The target is a DarT domain-containing protein from Actinomycetes.

Target sequence: MFHVTSSSNRASILEHGLDWRRMGTAPGIAGSPAPEQEGCFLAPDEWTADWFVDMNNTGGPVDVWVVEGVDPADLVTSGEGYDYFPGVIPADRLRLVRADVPPVDDRAF

Starting minibinder: QARDYSKFPLASVERFIAILEALLEKLERGDTAEITFGHGISIRVPRSEESAVQRELRALYRREKRLRAQ

Predicted starting complex, target first:
Amino acid sequence: MFHVTSSSNRASILEHGLDWRRMGTAPGIAGSPAPEQEGCFLAPDEWTADWFVDMNNTGGPVDVWVVEGVDPADLVTSGEGYDYFPGVIPADRLRLVRADVPPVDDRAF
Amino acid sequence: QARDYSKFPLASVERFIAILEALLEKLERGDTAEITFGHGISIRVPRSEESAVQRELRALYRREKRLRAQ
Repeated sequence: MFHVTSSSNRASILEHGLDWRRMGTAPGIAGSPAPEQEGCFLAPDEWTADWFVDMNNTGGPVDVWVVEGVDPADLVTSGEGYDYFPGVIPADRLRLVRADVPPVDDRAF
Repeated sequence: QARDYSKFPLASVERFIAILEALLEKLERGDTAEITFGHGISIRVPRSEESAVQRELRALYRREKRLRAQ
């Protein structure tokens, strides 16, 4: 599984894992200070993660992480069609595979 | 112009449809729509871009129909 997030979160993720309560409020185009769900967004495959990388318009670079040891049966599907793990994912289950992927140019959508 | 969805399986297409439909619902209630996926990833759409969302959805619906016809 994969997690896509702002590169500003890299140091926190390396130290603490994926902890939704430690999400940075880094300035971005979106302006939202918090995630829609109390949990960690996970994409099931690399193609889906790439779609989210392409759709990102927060104004900053993103990192792509491989997430290991999460049972798909433990995921919750949001009312908006994406999956999240309703807990903290420890750093030892995480591997950074793409770093500092720039945002797509000012694409309208 | 919509993205090329020919490489995506049905499960991915269904998720993308749900996300974009949620954005259109939010646009019915305001001048902007936003979904934040945690840790600084979000999709934000002003009302001026509603037609671009609808074009993406039409491409996804076509892909879905093709996949379900197999």

Every structure and binding outcome here comes from prediction, and none has been measured.

## Mutant 1: F37L and G38S

Problem: In a binder loop, F37 rests against the target's F41, F52 and Y82, while G38 grazes target T5, M23 and P35. What do F37L and G38S do to the strength of the complex?

Solution: Nothing notable is predicted, so the starting design remains the baseline. Leucine reaches the same aromatic residues, and serine hydrogen-bonds to the backbone of target V4. The pocket seems to accept a hydrophobic side chain without a ring, though the two effects could offset each other.

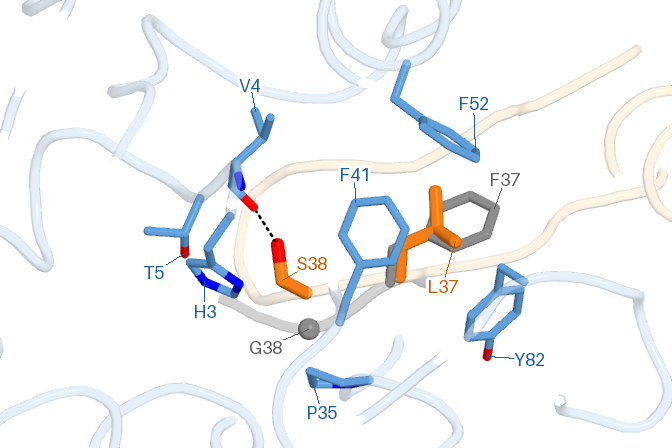
F37L and G38S near target V4, F41, F52 and Y82, with old side chains gray, new ones orange and target residues blue. In every panel, a dashed line is a polar contact in that particular model; the description keeps to bonds found in a majority of the models.

## Mutant 2: H39D and E49Q

Problem: Binder loop residue H39 hydrogen-bonds with target H3, T5, S6 and N9 and touches M23. E49, in another loop, meets target A108. Is H39D with E49Q affinity-enhancing, affinity-reducing or neutral?

Solution: Affinity-enhancing, by prediction, and both mutations enter the baseline. D39 keeps M23 and forms a backbone hydrogen bond with target G24, Q49 only brushes A108 and F109, and binder S42 gains a bond to target T58. The loop may sit more comfortably despite losing histidine's bonds, but neither mutation can be credited alone.

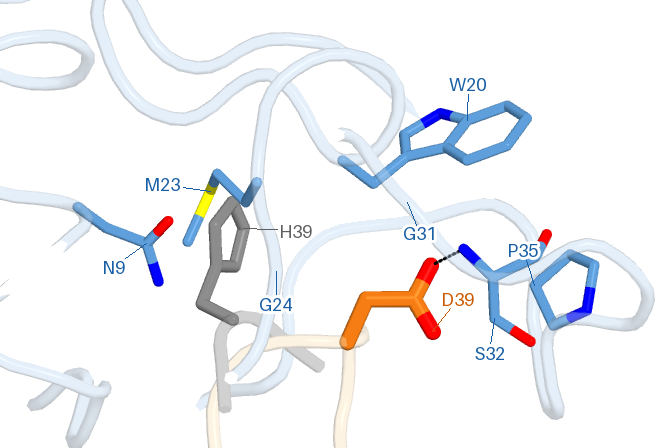
H39D beside target N9, M23, G24 and P35.

## Mutant 3: I43Q

Problem: I43, on the binder's second strand, lies against target W51, M55 and F109. Should I43Q go into affinity maturation?

Solution: No; it seems to undermine predicted binding severely. The binder shifts, and glutamine touches target N57 instead. A polar amide is probably a poor partner for that greasy patch.

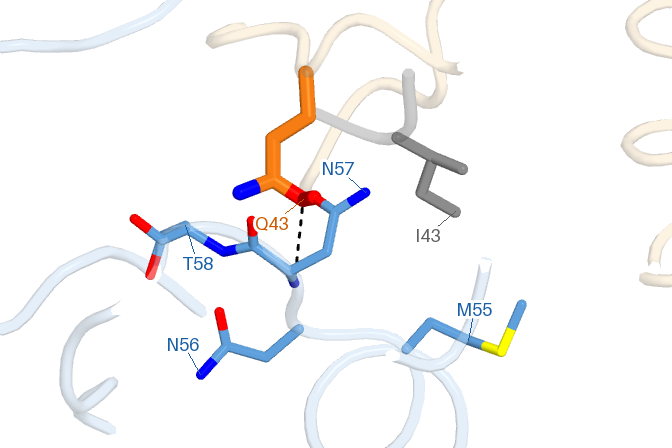
I43Q near target M55, N56 and N57, with the old binder laid onto the new pose.

## Mutant 4: G40D

Problem: The binder's loop residue G40 shares a backbone hydrogen bond with target S6. Is G40D a favourable change for binding?

Solution: No, it is predicted to be strongly unfavourable. Aspartate bonds to target H3 and T5, but the S6 bond goes, as does the link from binder S42 to target T58. The loop may depend on glycine's small size or backbone freedom.

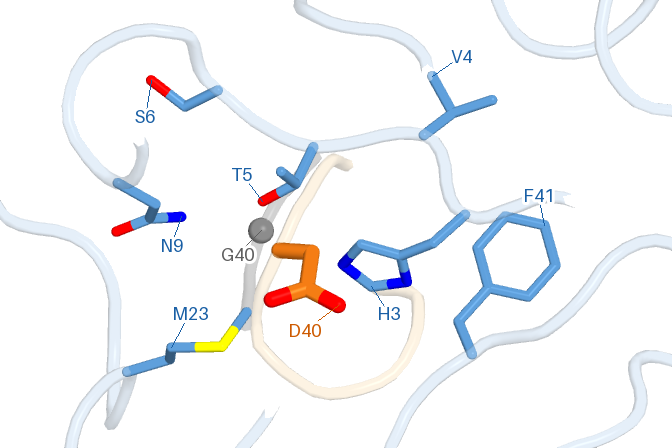
G40D among target H3, T5 and S6.

## Mutant 5: F16P and I41M

Problem: F16, in the binder's first helix, contacts target T48 and W51. Loop residue I41 nestles among target V4, T5, F41, F52 and N56. Does F16P with I41M outperform the baseline?

Solution: No, it underperforms in the prediction. Proline keeps only W51, and methionine loses T5 and F41. Proline may strain the helix, or methionine may fill the pocket less well; this pair cannot tell us which.

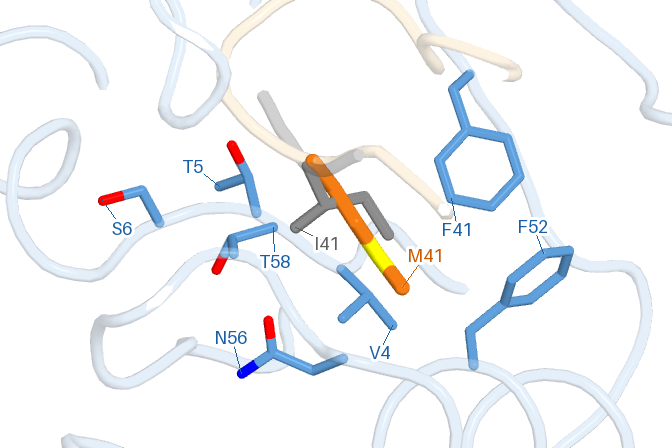
I41M near target V4, F41, F52 and N56.

## Mutant 6: E56R

Problem: E56, in the binder's second helix, touches target M55, A108 and F109. What does E56R do to the complex?

Solution: It greatly weakens predicted binding, and the binder can no longer be placed reliably. Reversing the charge near target R107 might cause repulsion, though no salt bridge to E56 was there to lose.

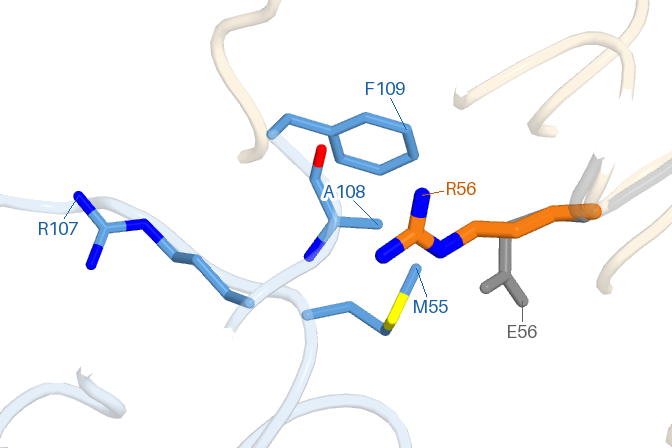
E56R near target M55, R107, A108 and F109, with the variant laid onto the earlier design's pose.

## Mutant 7: F16W and I35V

Problem: Binder F16 meets target T48 and W51, and I35, on the first strand, meets target E80. How should F16W with I35V be classified?

Solution: Strongly affinity-reducing, as modelled, with no trustworthy binding arrangement. Tryptophan could crowd W51, but the shorter valine may also contribute.

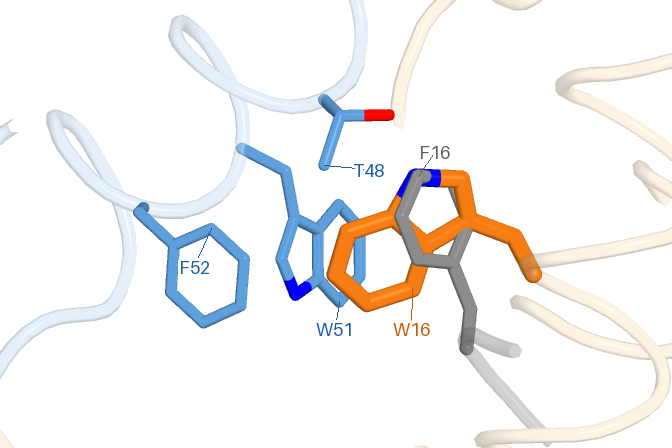
F16W beside target T48, W51 and F52.

## Mutant 8: S42T

Problem: Binder loop residue S42 makes hydrogen bonds involving the backbone with target N57 and T58. Does S42T belong in the maturation round?

Solution: No; predicted binding falls sharply. Threonine touches T58 but loses both bonds. Its extra methyl, branching close to the backbone, probably disturbs the alignment they need.

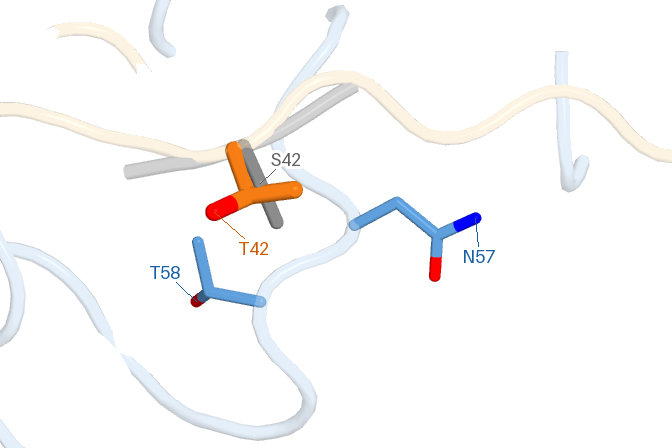
S42T next to target N57 and T58.

## Mutant 9: L20W and K26H

Problem: Along the binder's first helix, L20 contacts target W51 and F109, and K26 forms a salt bridge with target E80. Is L20W with K26H favourable?

Solution: No, the prediction is highly unfavourable, and the binder's position becomes uncertain. Tryptophan may be too bulky, and the shorter, mostly neutral histidine is unlikely to preserve the salt bridge. Either could be responsible.

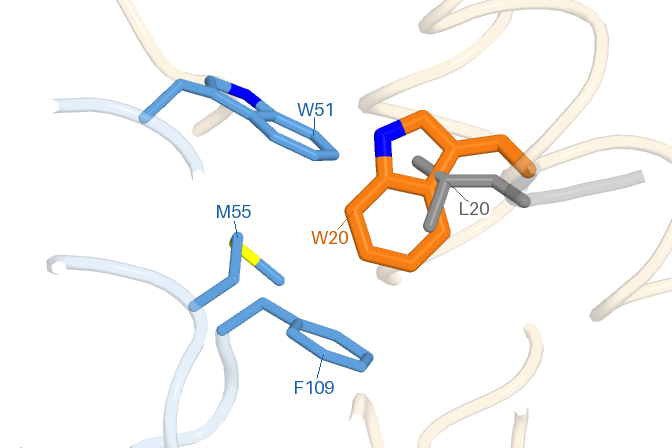
L20W near target W51, M55 and F109.

## Mutant 10: K7R

Problem: K7, in the binder's opening loop, skims target W47. Is it correct that K7R outperforms the baseline?

Solution: Incorrect; it is predicted to underperform. Arginine keeps the charge and lies more fully against W47, so the contacts do not explain the decline.

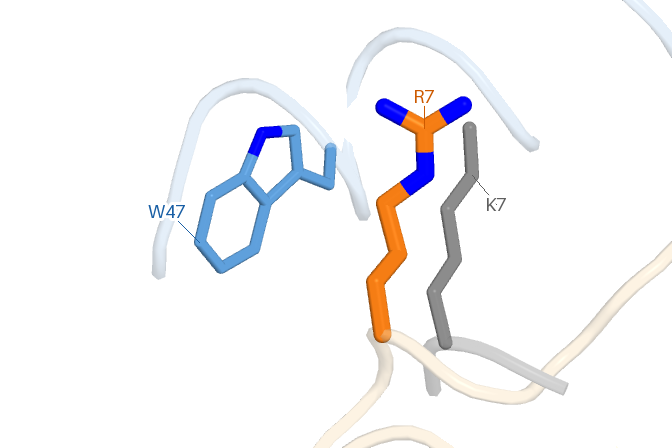
K7R beside target W47.

## Mutant 11: L20V

Problem: Binder L20 spans target W51 and F109. What does L20V alone do to the complex?

Solution: It weakens it, according to the prediction. Valine hardly reaches W51 and loses F109, which binder L23 now touches. Leucine's extra length seems useful here, and valine is also less suited to a helix.

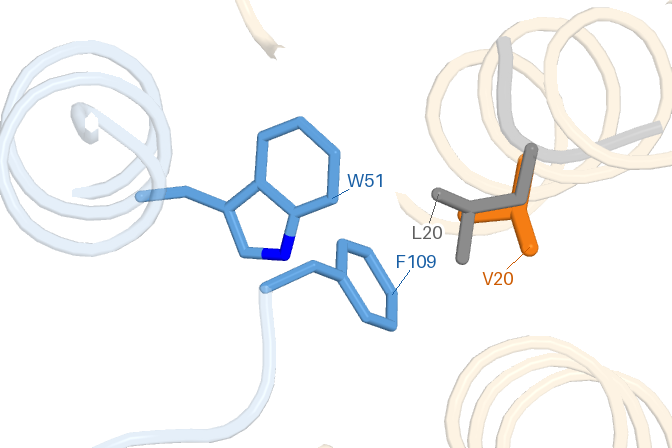
L20V near target W51 and F109.

## Mutant 12: G40Q

Problem: Back in the binder's loop, G40 pairs its backbone with that of target S6. Does G40Q enhance affinity, reduce it or leave it unchanged?

Solution: It sharply reduces predicted affinity. Glutamine keeps the S6 bond, touches target H3, T5 and M23, and bonds to the target backbone at T5, G39 and F41. Yet, as with G40D, binder S42 loses its bond to target T58. Making room for a side chain probably distorts the loop, and the new contacts do not compensate.

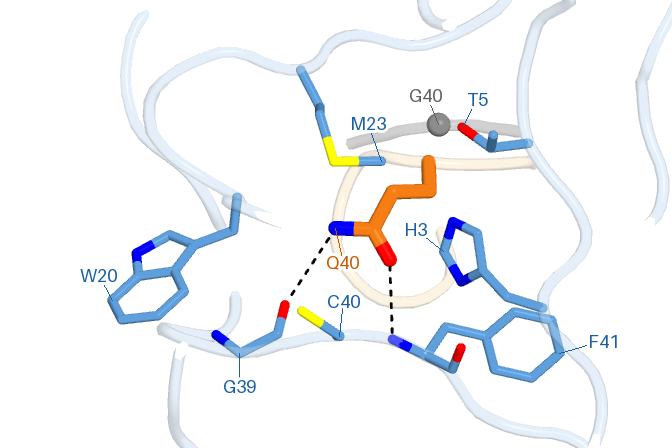
G40Q among target H3, T5, M23, G39 and F41.

## Mutant 13: F16L

Problem: The ring of binder F16 sits against target T48 and W51. Should F16L go into affinity maturation?

Solution: Yes; it seems to boost predicted binding and joins the baseline. Leucine keeps only W51, but binder R3 and F8 now reach that ring too, and P9 meets target D45. A smaller side chain that still suits a helix may let the opening loop settle closer. That would fit the poorer mutants containing proline or tryptophan, though each had a second mutation.

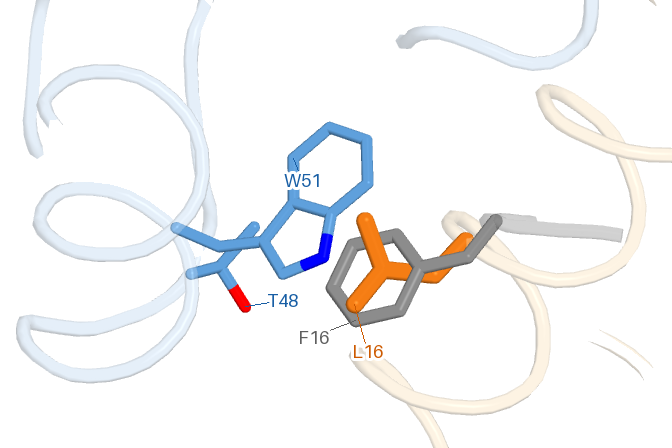
F16L beside target T48 and W51.

## Mutant 14: I19M

Problem: I19, in the binder's first helix, fits against target F52, G81 and Y82. Is I19M a favourable change?

Solution: No, it is computed to be very unfavourable. Methionine touches W51 and F52 but leaves G81 and Y82, and binder R15 loses its hydrogen bond to target G81. Isoleucine's branched shape appears to matter beyond simple hydrophobicity.

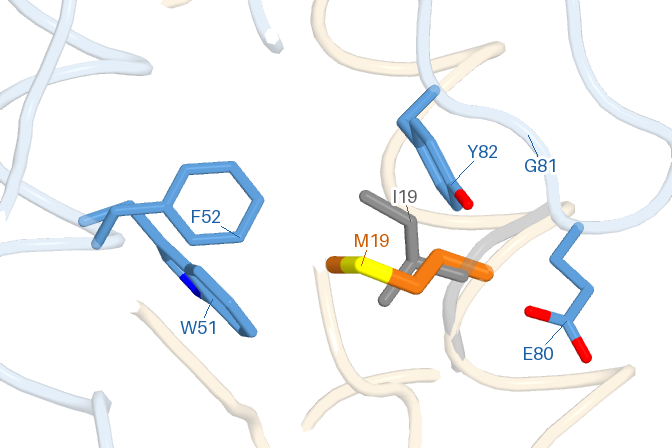
I19M among target W51, F52, G81 and Y82.

## Mutant 15: K26N and V45T

Problem: Binder K26 forms its salt bridge with target E80, while V45, on the second strand, touches target F109. Does K26N with V45T beat the baseline?

Solution: No, it falls far behind in predicted binding. Asparagine has no lasting contact with the target, while threonine still meets F109. The missing salt bridge is a plausible cause, but so is a polar hydroxyl beside an aromatic ring.

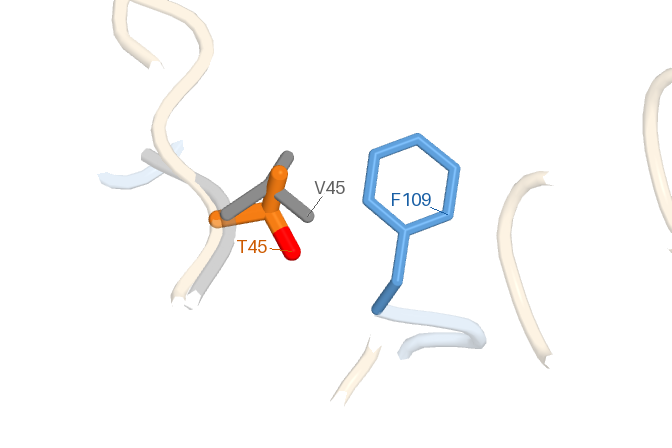
V45T next to target F109.

## Mutant 16: R3F

Problem: R3, in the binder's opening loop, touches target W51 and forms a salt bridge with D54. What does R3F do to the strength of the complex?

Solution: Nothing notable in the prediction, and the baseline keeps R3. Phenylalanine lies against target W51, D54 and M55, so added packing may offset the lost charge pair.

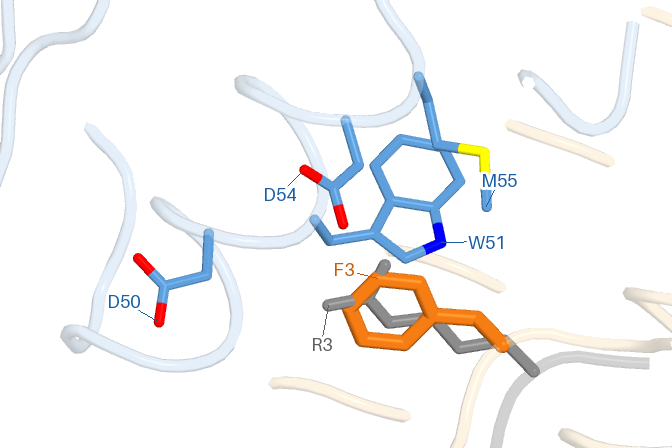
R3F near target W51, D54 and M55.

## Mutant 17: K7M

Problem: Binder K7 now rests on target W47. Is K7M affinity-enhancing, affinity-reducing or neutral?

Solution: Neutral, as modelled, so K7 stays. Methionine keeps the W47 contact, which suggests that a positive charge is dispensable here.

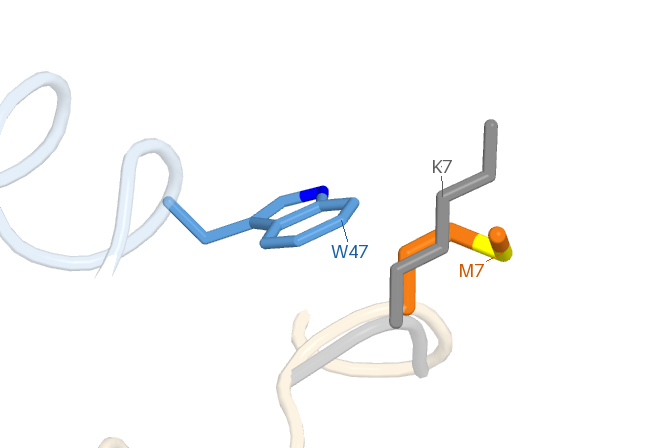
K7M beside target W47.

## Mutant 18: I35P

Problem: I35, on the binder's first strand, contacts target E80 and Y82. Should I35P go into affinity maturation?

Solution: No; it seems to cut predicted binding drastically. Proline loses both partners and only grazes target E36, and farther away binder S12 loses its bond to target T48. With its rigid ring and no backbone NH, proline probably disrupts the strand.

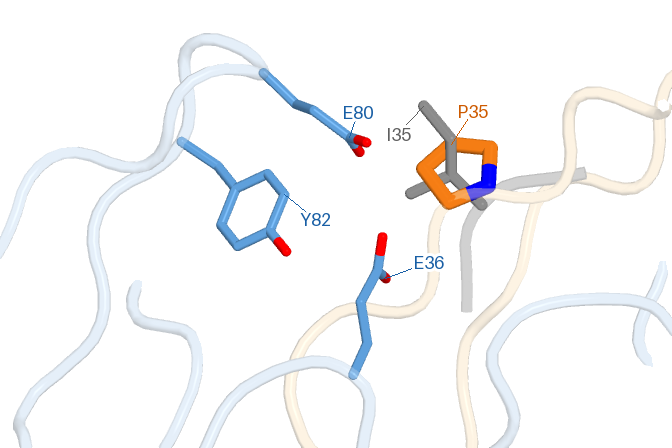
I35P near target E36, E80 and Y82.

## The resulting design

The best design carries F16L, H39D and E49Q. Its predicted binding is far better than the starting design's, and its interface is modelled with confidence.

Final sequence: QARDYSKFPLASVERLIAILEALLEKLERGDTAEITFGDGISIRVPRSQESAVQRELRALYRREKRLRAQ

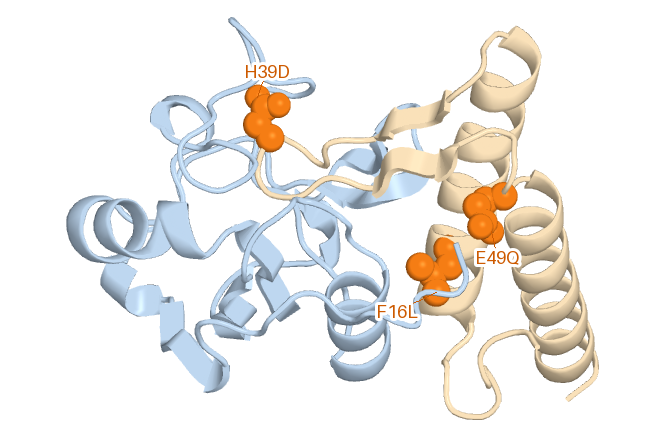
The final complex, with the target pale blue, the binder pale orange and side chains that differ from the start as orange spheres.

## What this target wants

The predictions favour well-fitted hydrophobic side chains over the target's W51, F52, M55, Y82 and F109. On the binder, that means leucine at 16 and 20 and isoleucine at 19, 35 and 43, with I41 and either phenylalanine or, apparently, leucine at 37 filling the neighbouring pocket.

They also favour a loop whose backbone can bond to target S6, N57 and T58, with glycine at 40 and serine at 42. D39 and Q49 are supported as a pair. E56 is worth keeping, and so, on less direct evidence, is the salt bridge from binder K26 to target E80. There is some freedom in the opening loop, where phenylalanine at 3 and methionine at 7 are tolerated, although arginine at 7 fares worse.

The changes to avoid, going by these predictions, are a polar residue at 43, a shorter one at 20, methionine at 19, extra bulk at 40 or 42, proline at 35 and arginine at 56. Tryptophan at 16 or 20 and proline at 16 are suspect but were only tried in pairs. Throughout, preserving the fit counts for more than adding contacts.